Editing a minibinder against a putative aldolase

The target is a putative 4-hydroxy-4-methyl-2-oxoglutarate aldolase.

Target sequence: MTGTPPADLPREAAALPTATLHEAAGKIGALPSAVKPVRPGMRLAGPALPVLSPPGDNLWLHRAIYAAQPGDVLVVAFGEGSDPLEFGHWGEVMAVAALERGIAGLVIDGGVRDADQLATRGFPTFAPSVSIRGTAKDPEGTGAVGEPVRIGEVDVRRGDLVVGDGDGVVVLPAGLAGGVVRTAHERETAEQEIFARLAAGESTLDVYRLPGERSAS

Starting binder: MFEFLDGLPTKEKRKALKVILKALQEAATEAHEELPEELKEAADEFYSDVFVELMRAMDEVEEEEREERR

In silico complex, binder last:
């Protein structure tokens, strides 16, 4: 009971801004800025289940629904081929199935569809595009569930803590996620003191001891 | 924990701590993946404790740099 109780780490992280978590992690884990909630108010936190799929195909995403554990976030990257932004790889049917499995949400480096319905169903979805184009389901397509993937410069491994809010997605290494969350709480506490100093009239230049503008006279 | 940096200029302390942070992140990832399941929670806790102390040390260096700007 002493120390950090890891069983509720995703819930604790969900209360923290992704920007705060990123800073607390030492400025790592930020997914590309284009990866955003497809509708306002979507938020997620949970351990990653990485998925590699061919672009324009969603068979591996279907498979991943049934490999996931309750609370998992599916994190989907794409292999070589067509532009994954141009396809709707995930929609309402898959969200209903995922919710039945206790899946916490989707982070995908490609297009989805049914964005209004995803929001109505309460299935958090983070993607760089919304696209109506349908997909194939090629049983011969190269992919994997549970193997590490890369999105932008971030490697995503099974069990890494994924947190998404209106600013984007941060992925925290599983082995350090507890420490990052503790550091993030410390930063929020310190920020409250900074807010009080600003409300009392101090400038950010004073608070952070930054040089002001100097005149050449 | 980081007293071996005492006496260095603040810029050198910051550089050293950034190197150690990167090494810690890699080690924590490897330990989490390779240790037996029954040991992962303890290893995660160990690396997280070190990580928290490292981030506090980095914050102290940042404050020291701010004081030097006076």
């Amino acid at each position: 009971m002493t120390g950090t109780p890891p069983a509720d780490l995703p819930r604790e992280a969900a209360a923290l801004p992704t920007a705060t978590l990123h800073e607390a992690a030492g400025k790592i884990g930020a997914l590309p800025s284009a990866v955003k909630p497809v509708r306002p108010g979507m938020r997620l936190a949970g351990p990653a289940l990485p998925v590699l799929s061919p672009p324009g195909d969603n068979l591996w995403l279907h498979r991943a629904i049934y490999a996931a554990q309750p609370g998992d976030v599916l994190v989907v990257a794409f292999g070589e081929g067509s532009d994954p932004l141009e396809f709707g790889h995930w929609g309402e049917v898959m969200a209903v199935a995922a919710l039945e499995r206790g899946i916490a949400g989707l982070v995908i480096d490609g297009g989805v569809r049914d964005a209004d319905q995803l929001a109505t169903r309460g299935f958090p979805t983070f993607a760089p595009s919304v696209s109506i184009r349908g997909t194939a389901k090629d049983p011969e397509g190269t992919g994997a569930v549970g193997e590490p993937v890369r999105i932008g410069e971030v490697d995503v491994r099974r069990g890494d803590l994924v947190v998404g809010d209106g600013d984007g997605v941060v992925v925290l290494p599983a082995g350090l996620a507890g420490g990052v969350v503790r550091t993030a709480h410390e930063r929020e506490t310190a920020e409250q003191e900074i807010f009080a100093r600003l409300a009392a009239g101090e400038s950010t230049l004073d608070v952070y001891r930054l040089p002001g503008e100097r005149s050449a006279s | 924990m980081f007293e071996f940096l005492d006496g260095l200029p603040t810029k050198e302390k910051r550089k050293a701590l950034k190197v150690i942070l990167k090494a810690l992140q890699e080690a924590a990832t490897e330990a989490h993946e390779e240790l037996p399941e029954e040991l992962k929670e303890a290893a995660d806790e160990f690396y997280s404790d070190v990580f928290v102390e490292l981030m506090r040390a980095m914050d102290e260096v940042e404050e020291e740099e701010r004081e030097e700007r006076r």

Every structure and binding outcome here is a computational prediction, not a measurement.

Problem: Weaker or stronger: the starting binder with asparagine in place of Phe51 and glutamate in place of Arg69?

Solution: Much weaker, by prediction. Phe51, on the binder's second helix, packs against the target's Ala25, Leu176, Gly179 and Val180. The small, polar asparagine reaches only Leu176, probably leaving this nonpolar patch poorly covered. Glu69 also loses a hydrogen bond to the backbone of target Arg209. Only improvements are carried forward, so the start remains the best design so far.

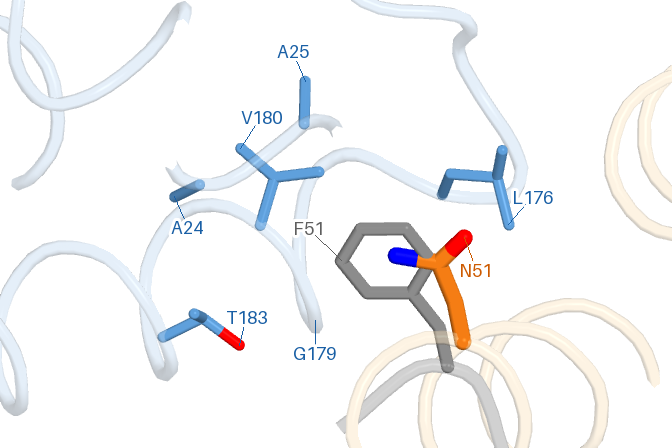
Asparagine (orange) in place of Phe51 (gray), with target residues including Ala25, Leu176 and Val180 in blue. The close-ups each come from a single predicted structure, whose polar contacts are dashed; the text follows the consensus of the predictions, so the two can differ.

Problem: Can a variant with alanine in place of Met55 and valine in place of Arg70 out-bind the best design so far?

Solution: No, it is predicted to fall far short. Methionine rests on the target's Thr183, which alanine hardly reaches. Val70 removes a like charge near target Arg209 and packs there, which looks harmless, so the shortened side chain at 55 is the likelier cause.

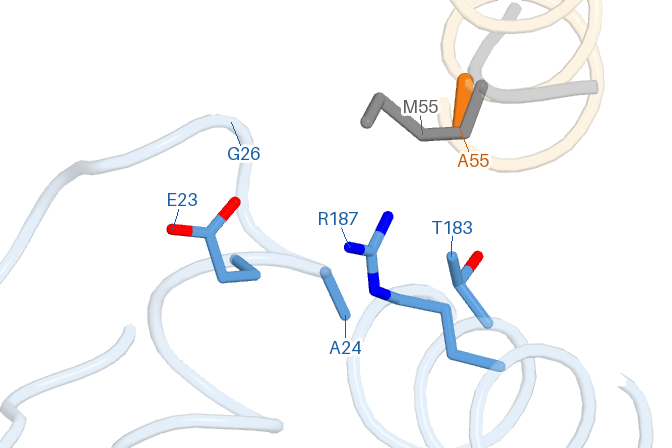
Alanine in place of Met55, near target Gly26, Thr183 and Arg187.

Problem: Are leucine in place of Ala28 and tyrosine in place of Glu67 likely to hurt the interaction?

Solution: Yes, they likely hurt it badly. Ala28, on the binder's first helix, sits against target Leu176, while Glu67 only grazes target Arg209. The variant cannot be placed reliably on the target, so crowding by leucine is just a guess.

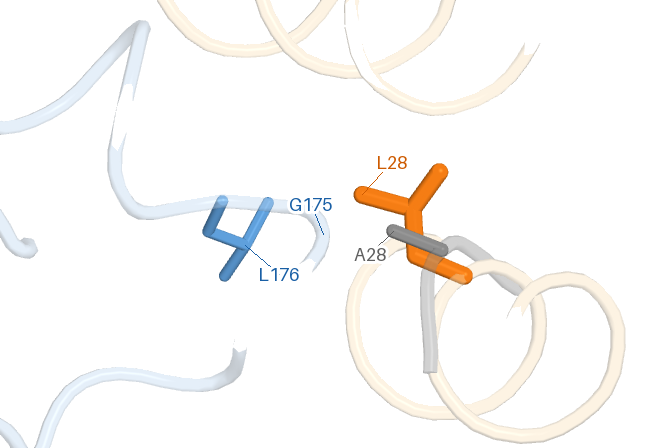
Leucine in place of Ala28, near target Gly175 and Leu176.

Problem: Should I expect glycine in place of Gln25 and threonine in place of Asp49 to leave binding intact, or change it?

Solution: Expect a change for the worse. Glycine gives up most of the packing on target Leu176 and tends to loosen helices. Uncharged threonine loses the salt bridge to target Arg182. New bridges, including one from binder Glu45 to that arginine, apparently do not compensate.

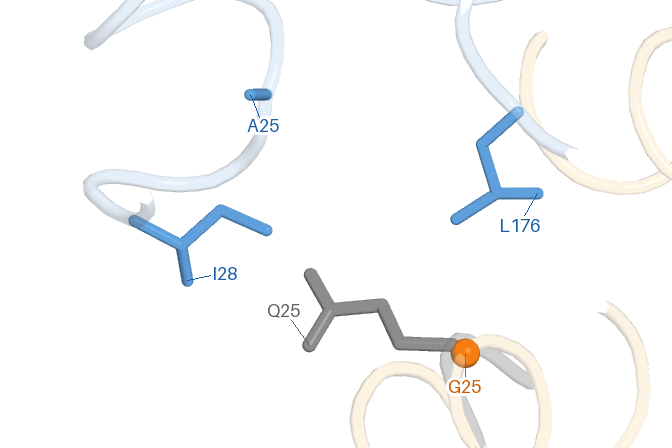
Glycine in place of Gln25, near target Ala25, Ile28 and Leu176.

Problem: Weaker or stronger: the binder with asparagine in place of both Asp44 and Met55?

Solution: Weaker, in the model. The two positions still touch the target's Gly175 and Thr183 respectively, but binder Asp59 loses its salt bridge to target Arg187. A short amide may be a poor substitute for methionine's long, nonpolar chain.

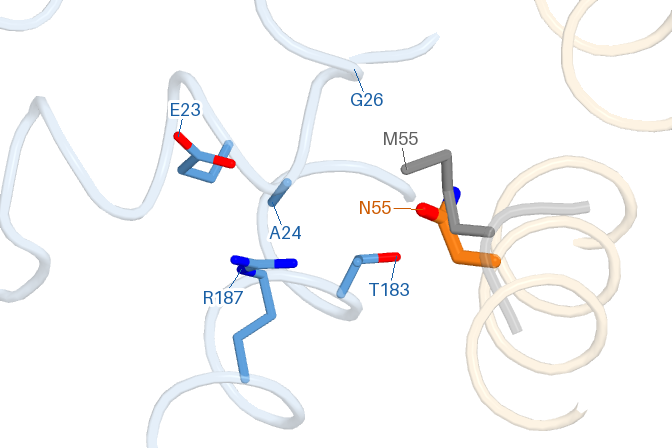
Asparagine in place of Met55, near target Gly26, Thr183 and Arg187.

Problem: Can a variant with histidine in place of Leu21 and arginine in place of Lys40 out-bind the best design so far?

Solution: Yes, it is predicted to. Leu21 merely brushes target Gly26, whereas histidine packs on Gly26 and Ile28 and hydrogen-bonds to the backbone of Ala25. Binder Phe51 also gains contact with target Ala24. Neither residue at 40 touches the target steadily, so histidine's flat, polar ring is the more plausible contributor. Both edits are carried forward in the new best design so far.

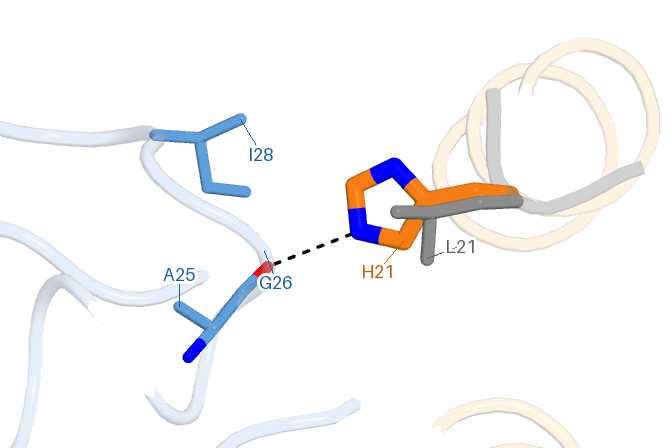
Histidine in place of Leu21, near target Ala25, Gly26 and Ile28.

Problem: Could you tell me whether tyrosine in place of both Glu33 and Val52 is likely to hurt the interaction?

Solution: No, it probably stays about the same. Tyr33 trades a salt bridge with target Arg157 for packing there and a hydrogen bond to the backbone of Arg158. Val52 packs on target Gly179 and Arg182; tyrosine instead lies along Arg182, Thr183 and Glu186, hydrogen-bonding to the last. Gains and losses may cancel, and neither edit is kept.

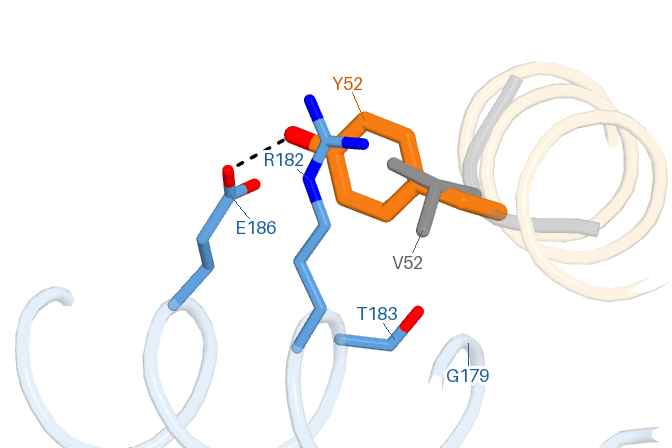
Tyrosine in place of Val52, near target Arg182, Thr183 and Glu186.

Problem: Should I expect glutamine in place of both Arg69 and Arg70 to leave binding intact, or change it?

Solution: Expect it to stay intact. In the binder's tail, Arg69 now only skims target Arg209, and Arg70 packs against it despite their like charges. Neither glutamine makes lasting contact, which suggests these last residues contribute little overall.

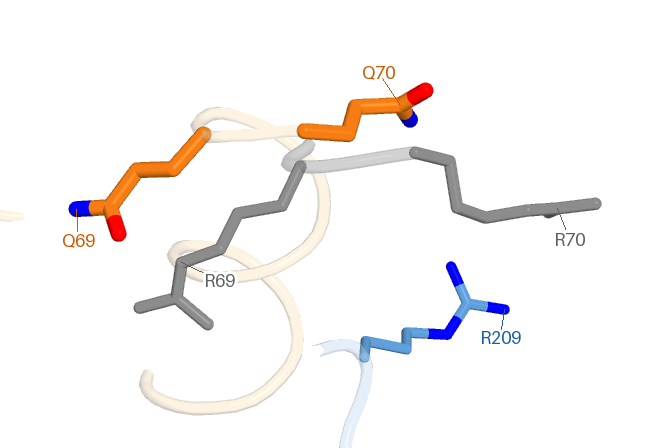
Glutamine in place of Arg69 and Arg70, near target Arg209.

Problem: Weaker or stronger: the binder with tyrosine in place of both His32 and Val52?

Solution: Far weaker, as modelled. His32 covers the target's Ala174 and Gly175, but tyrosine keeps only Ala174. Tyr52 makes the same contacts as in the earlier tie, while binder Met55 slips off target Thr183. Suspicion falls on the larger ring at 32, although Tyr33 could have masked a cost of Tyr52 before.

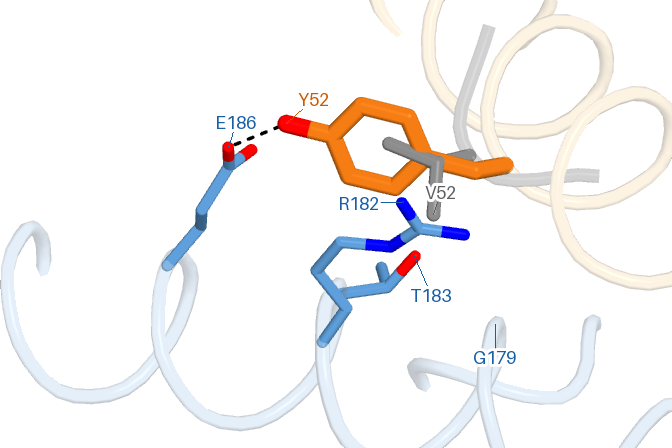
Tyrosine in place of Val52, near target Gly179, Arg182 and Glu186.

Problem: Can a variant with threonine in place of Val52 and glutamine in place of Glu67 out-bind the best design so far?

Solution: No, it falls short in the prediction. Threonine resembles valine in size but is more polar, and packing on target Gly179 and Arg182 fades. Gln67 forfeits the salt bridge that Glu67 now makes with target Arg209. Either loss could matter.

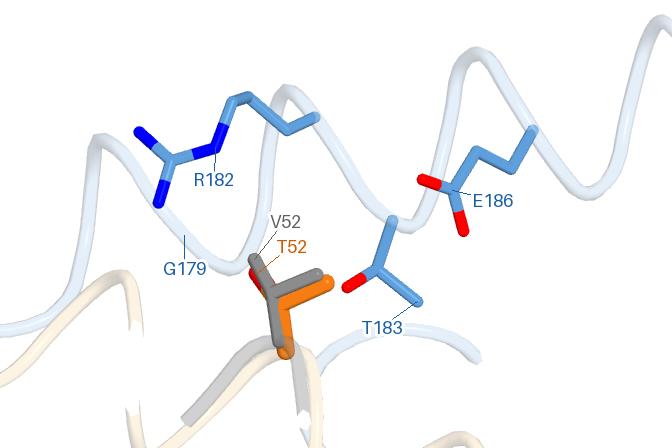
Threonine in place of Val52, near target Gly179 and Arg182.

Problem: Would tryptophan in place of Asp44 and asparagine in place of Val52 be likely to hurt the interaction?

Solution: Yes, probably severely. Asp44 lies at the edge of the target's Ala174 and Gly175, and Val52 packs on its Gly179 and Arg182. No trustworthy bound arrangement emerges, so contacts cannot show whether tryptophan's bulk or asparagine's polarity is responsible.

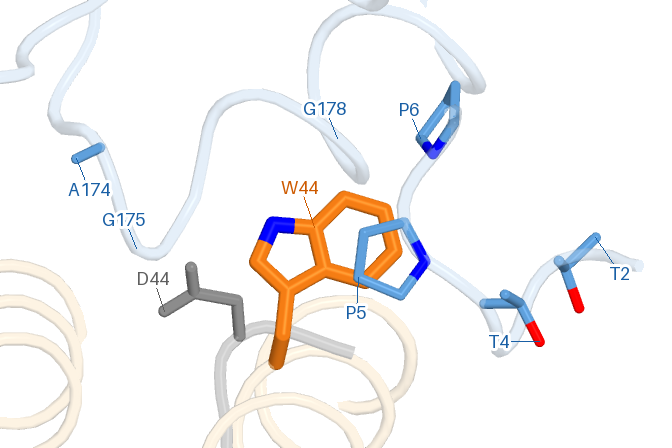
Tryptophan in place of Asp44, near target Pro6, Ala174 and Gly175.

Problem: Should I expect tyrosine in place of both Gln25 and Phe51 to leave binding intact, or change it?

Solution: Expect it to worsen. Tyr25 adds target Pro173 to its contacts with Ile28 and Leu176. Tyr51 keeps most of phenylalanine's packing and hydrogen-bonds to the backbone of target Ala24 and Ala25. However, binder His21 and Met55 both lose target Gly26, so the larger side chains may displace their neighbors.

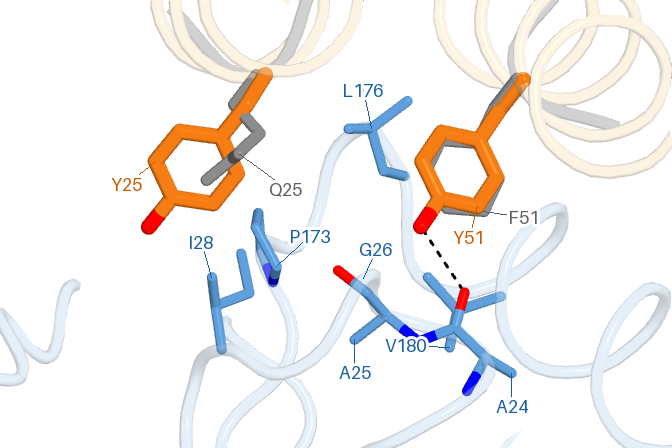
Tyrosine in place of Phe51 and Gln25, near target Ala24, Ala25, Ile28 and Leu176.

Problem: Weaker or stronger: the binder with lysine in place of Arg66 and tyrosine in place of Glu67?

Solution: Neither, by prediction. Lysine, also long and positive, keeps the packing on target Tyr208 and Arg209. Tyrosine still packs on Arg209 and replaces the salt bridge with a hydrogen bond. This end of the second helix seems tolerant.

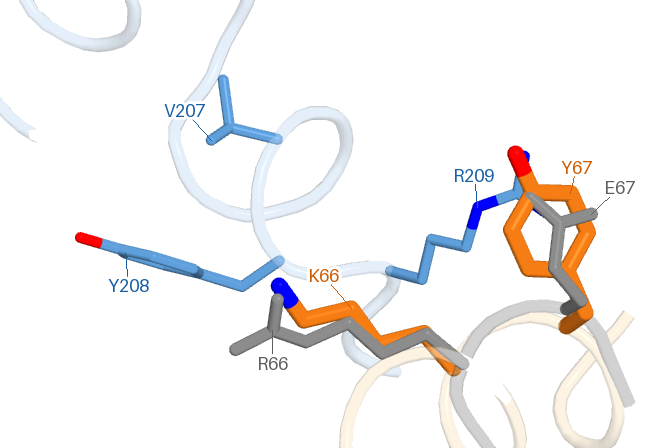
Lysine in place of Arg66 and tyrosine in place of Glu67, near target Tyr208 and Arg209.

Problem: Can a variant with methionine in place of His32 and phenylalanine in place of Met55 out-bind the best design so far?

Solution: No, it is computed to fall far short. His32 lies against the target's Ala174 and Gly175, and Met55 between its Gly26 and Thr183. A rigid ring may not fit where methionine bends, but the variant's placement is too uncertain to tell.

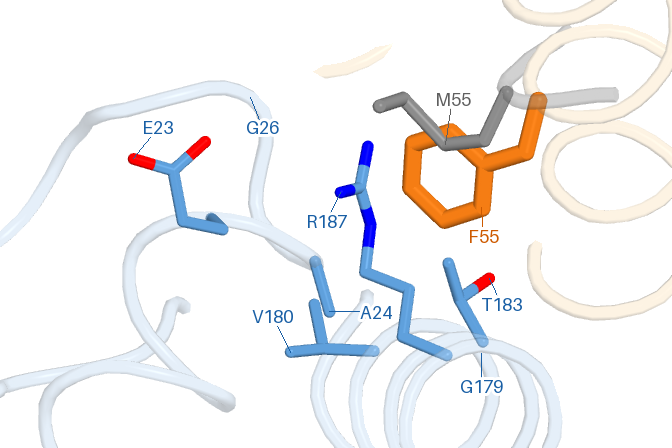
Phenylalanine in place of Met55, laid onto the earlier design's pose, near target Gly26 and Thr183.

Problem: Are valine in place of Tyr47 and asparagine in place of Met55 likely to hurt the interaction?

Solution: Yes, they likely hurt it greatly. Asn55 hydrogen-bonds to target Thr183 but no longer reaches Gly26, and binder His21 loses its backbone hydrogen bond. Position 47 scarcely meets the target either way, though tyrosine may support the binder's fold. Every variant replacing Met55 has fared worse, which suggests its length and flexibility matter.

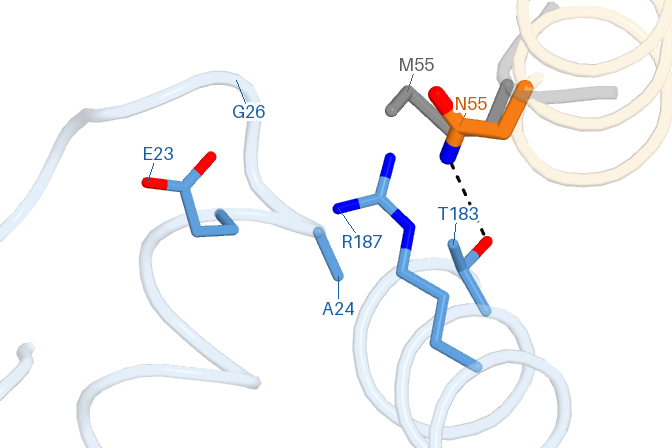
Asparagine in place of Met55, near target Ala24, Gly26 and Thr183.

Problem: Should I expect leucine in place of Ala28 and valine in place of Glu67 to leave binding intact, or change it?

Solution: Expect a large change for the worse. Leucine touches target Gly175 and Leu176 just as alanine does, and valine packs on target Arg209 without the salt bridge. The contacts hardly explain such a drop. Since Tyr67 lost that bridge in a variant that tied, and both Leu28 variants fare badly, position 28 probably has little spare room.

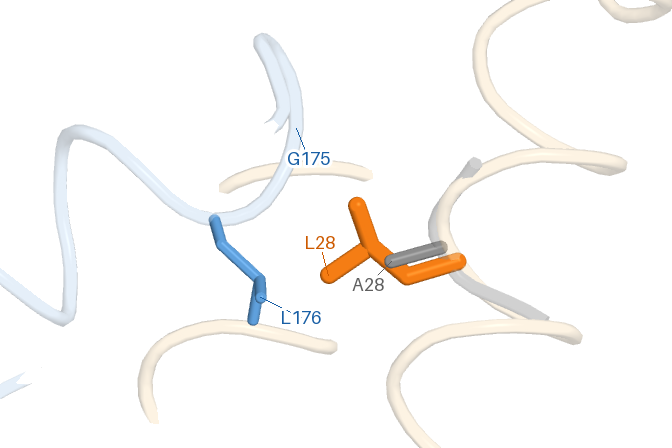
Leucine in place of Ala28, beside target Gly175 and Leu176.

Problem: Weaker or stronger: the binder with tyrosine in place of His21 and glutamate in place of Asp44?

Solution: Weaker, the model suggests. Tyr21 retains the hydrogen bond to target Ala25 but loses the packing on Gly26 and Ile28, so histidine's smaller ring may fit better. The longer Glu44 packs on target Gly175 and hydrogen-bonds to the backbone of Gly178, while binder His32 loses Gly175.

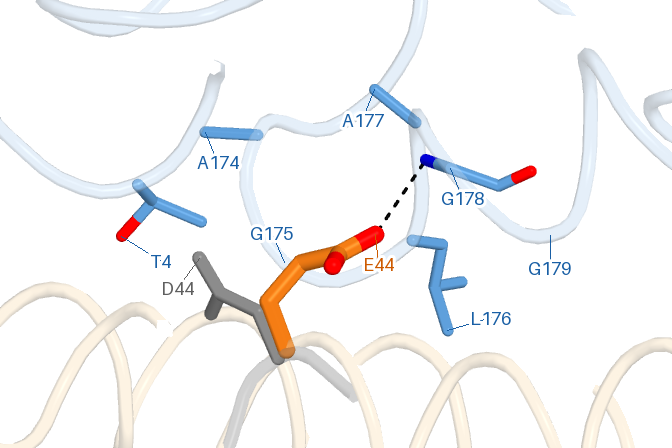
Glutamate in place of Asp44, near target Gly175 and Gly178.

Problem: Can a variant with valine in place of Gln25 and alanine in place of Glu30 out-bind the best design so far?

Solution: Yes, the prediction says it can. Valine gives up target Ile28 but keeps Leu176, a natural partner for a compact nonpolar side chain. Position 30 has no steady target contact before or after, though alanine may steady the first helix. The contacts alone do not explain the gain. Both edits are kept.

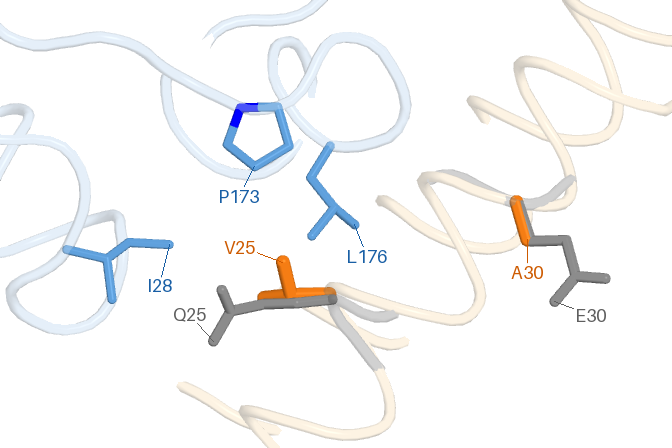
Valine in place of Gln25 and alanine in place of Glu30, with target Ile28, Pro173 and Leu176.

This variant is the best overall, carrying His21, Val25, Ala30 and Arg40. It is predicted to bind better than the start, with a confidently modelled interface.

Final binder: MFEFLDGLPTKEKRKALKVIHKALVEAATAAHEELPEELREAADEFYSDVFVELMRAMDEVEEEEREERR

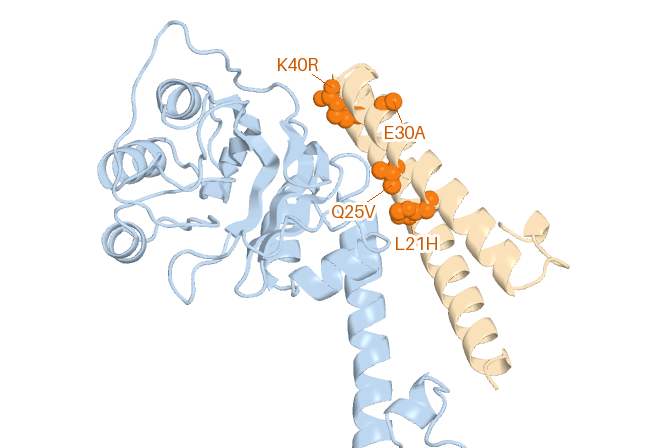
The final complex, with the target pale blue, the binder pale orange and side chains that differ from the start as orange spheres.

What does this target want from a binder? The predictions favor a close-fitting nonpolar center: Phe51 over the target's Ala24, Ala25, Leu176, Gly179 and Val180, flexible Met55 between its Gly26 and Thr183, Val52 against its Gly179 and Arg182, and compact Val25 and Ala28 on its Leu176. They also favor histidines at binder positions 21 and 32, lying against the target's loops at Gly26 and Gly175.

Around that center, the favored design pairs opposite charges: binder Glu33, Asp49, Arg56, Asp59 and Glu67 with target Arg157, Arg182, Glu186, Arg187 and Arg209, respectively. The binder's last few residues appear more forgiving.

Because edits came in pairs, lessons about single positions remain inferences. The predictions argue against small or polar replacements at 51 and 55, small polar ones at 52, and extra bulk at 28, 32, 44 and 55. An added hydrogen bond seems not to pay when it costs the surrounding packing.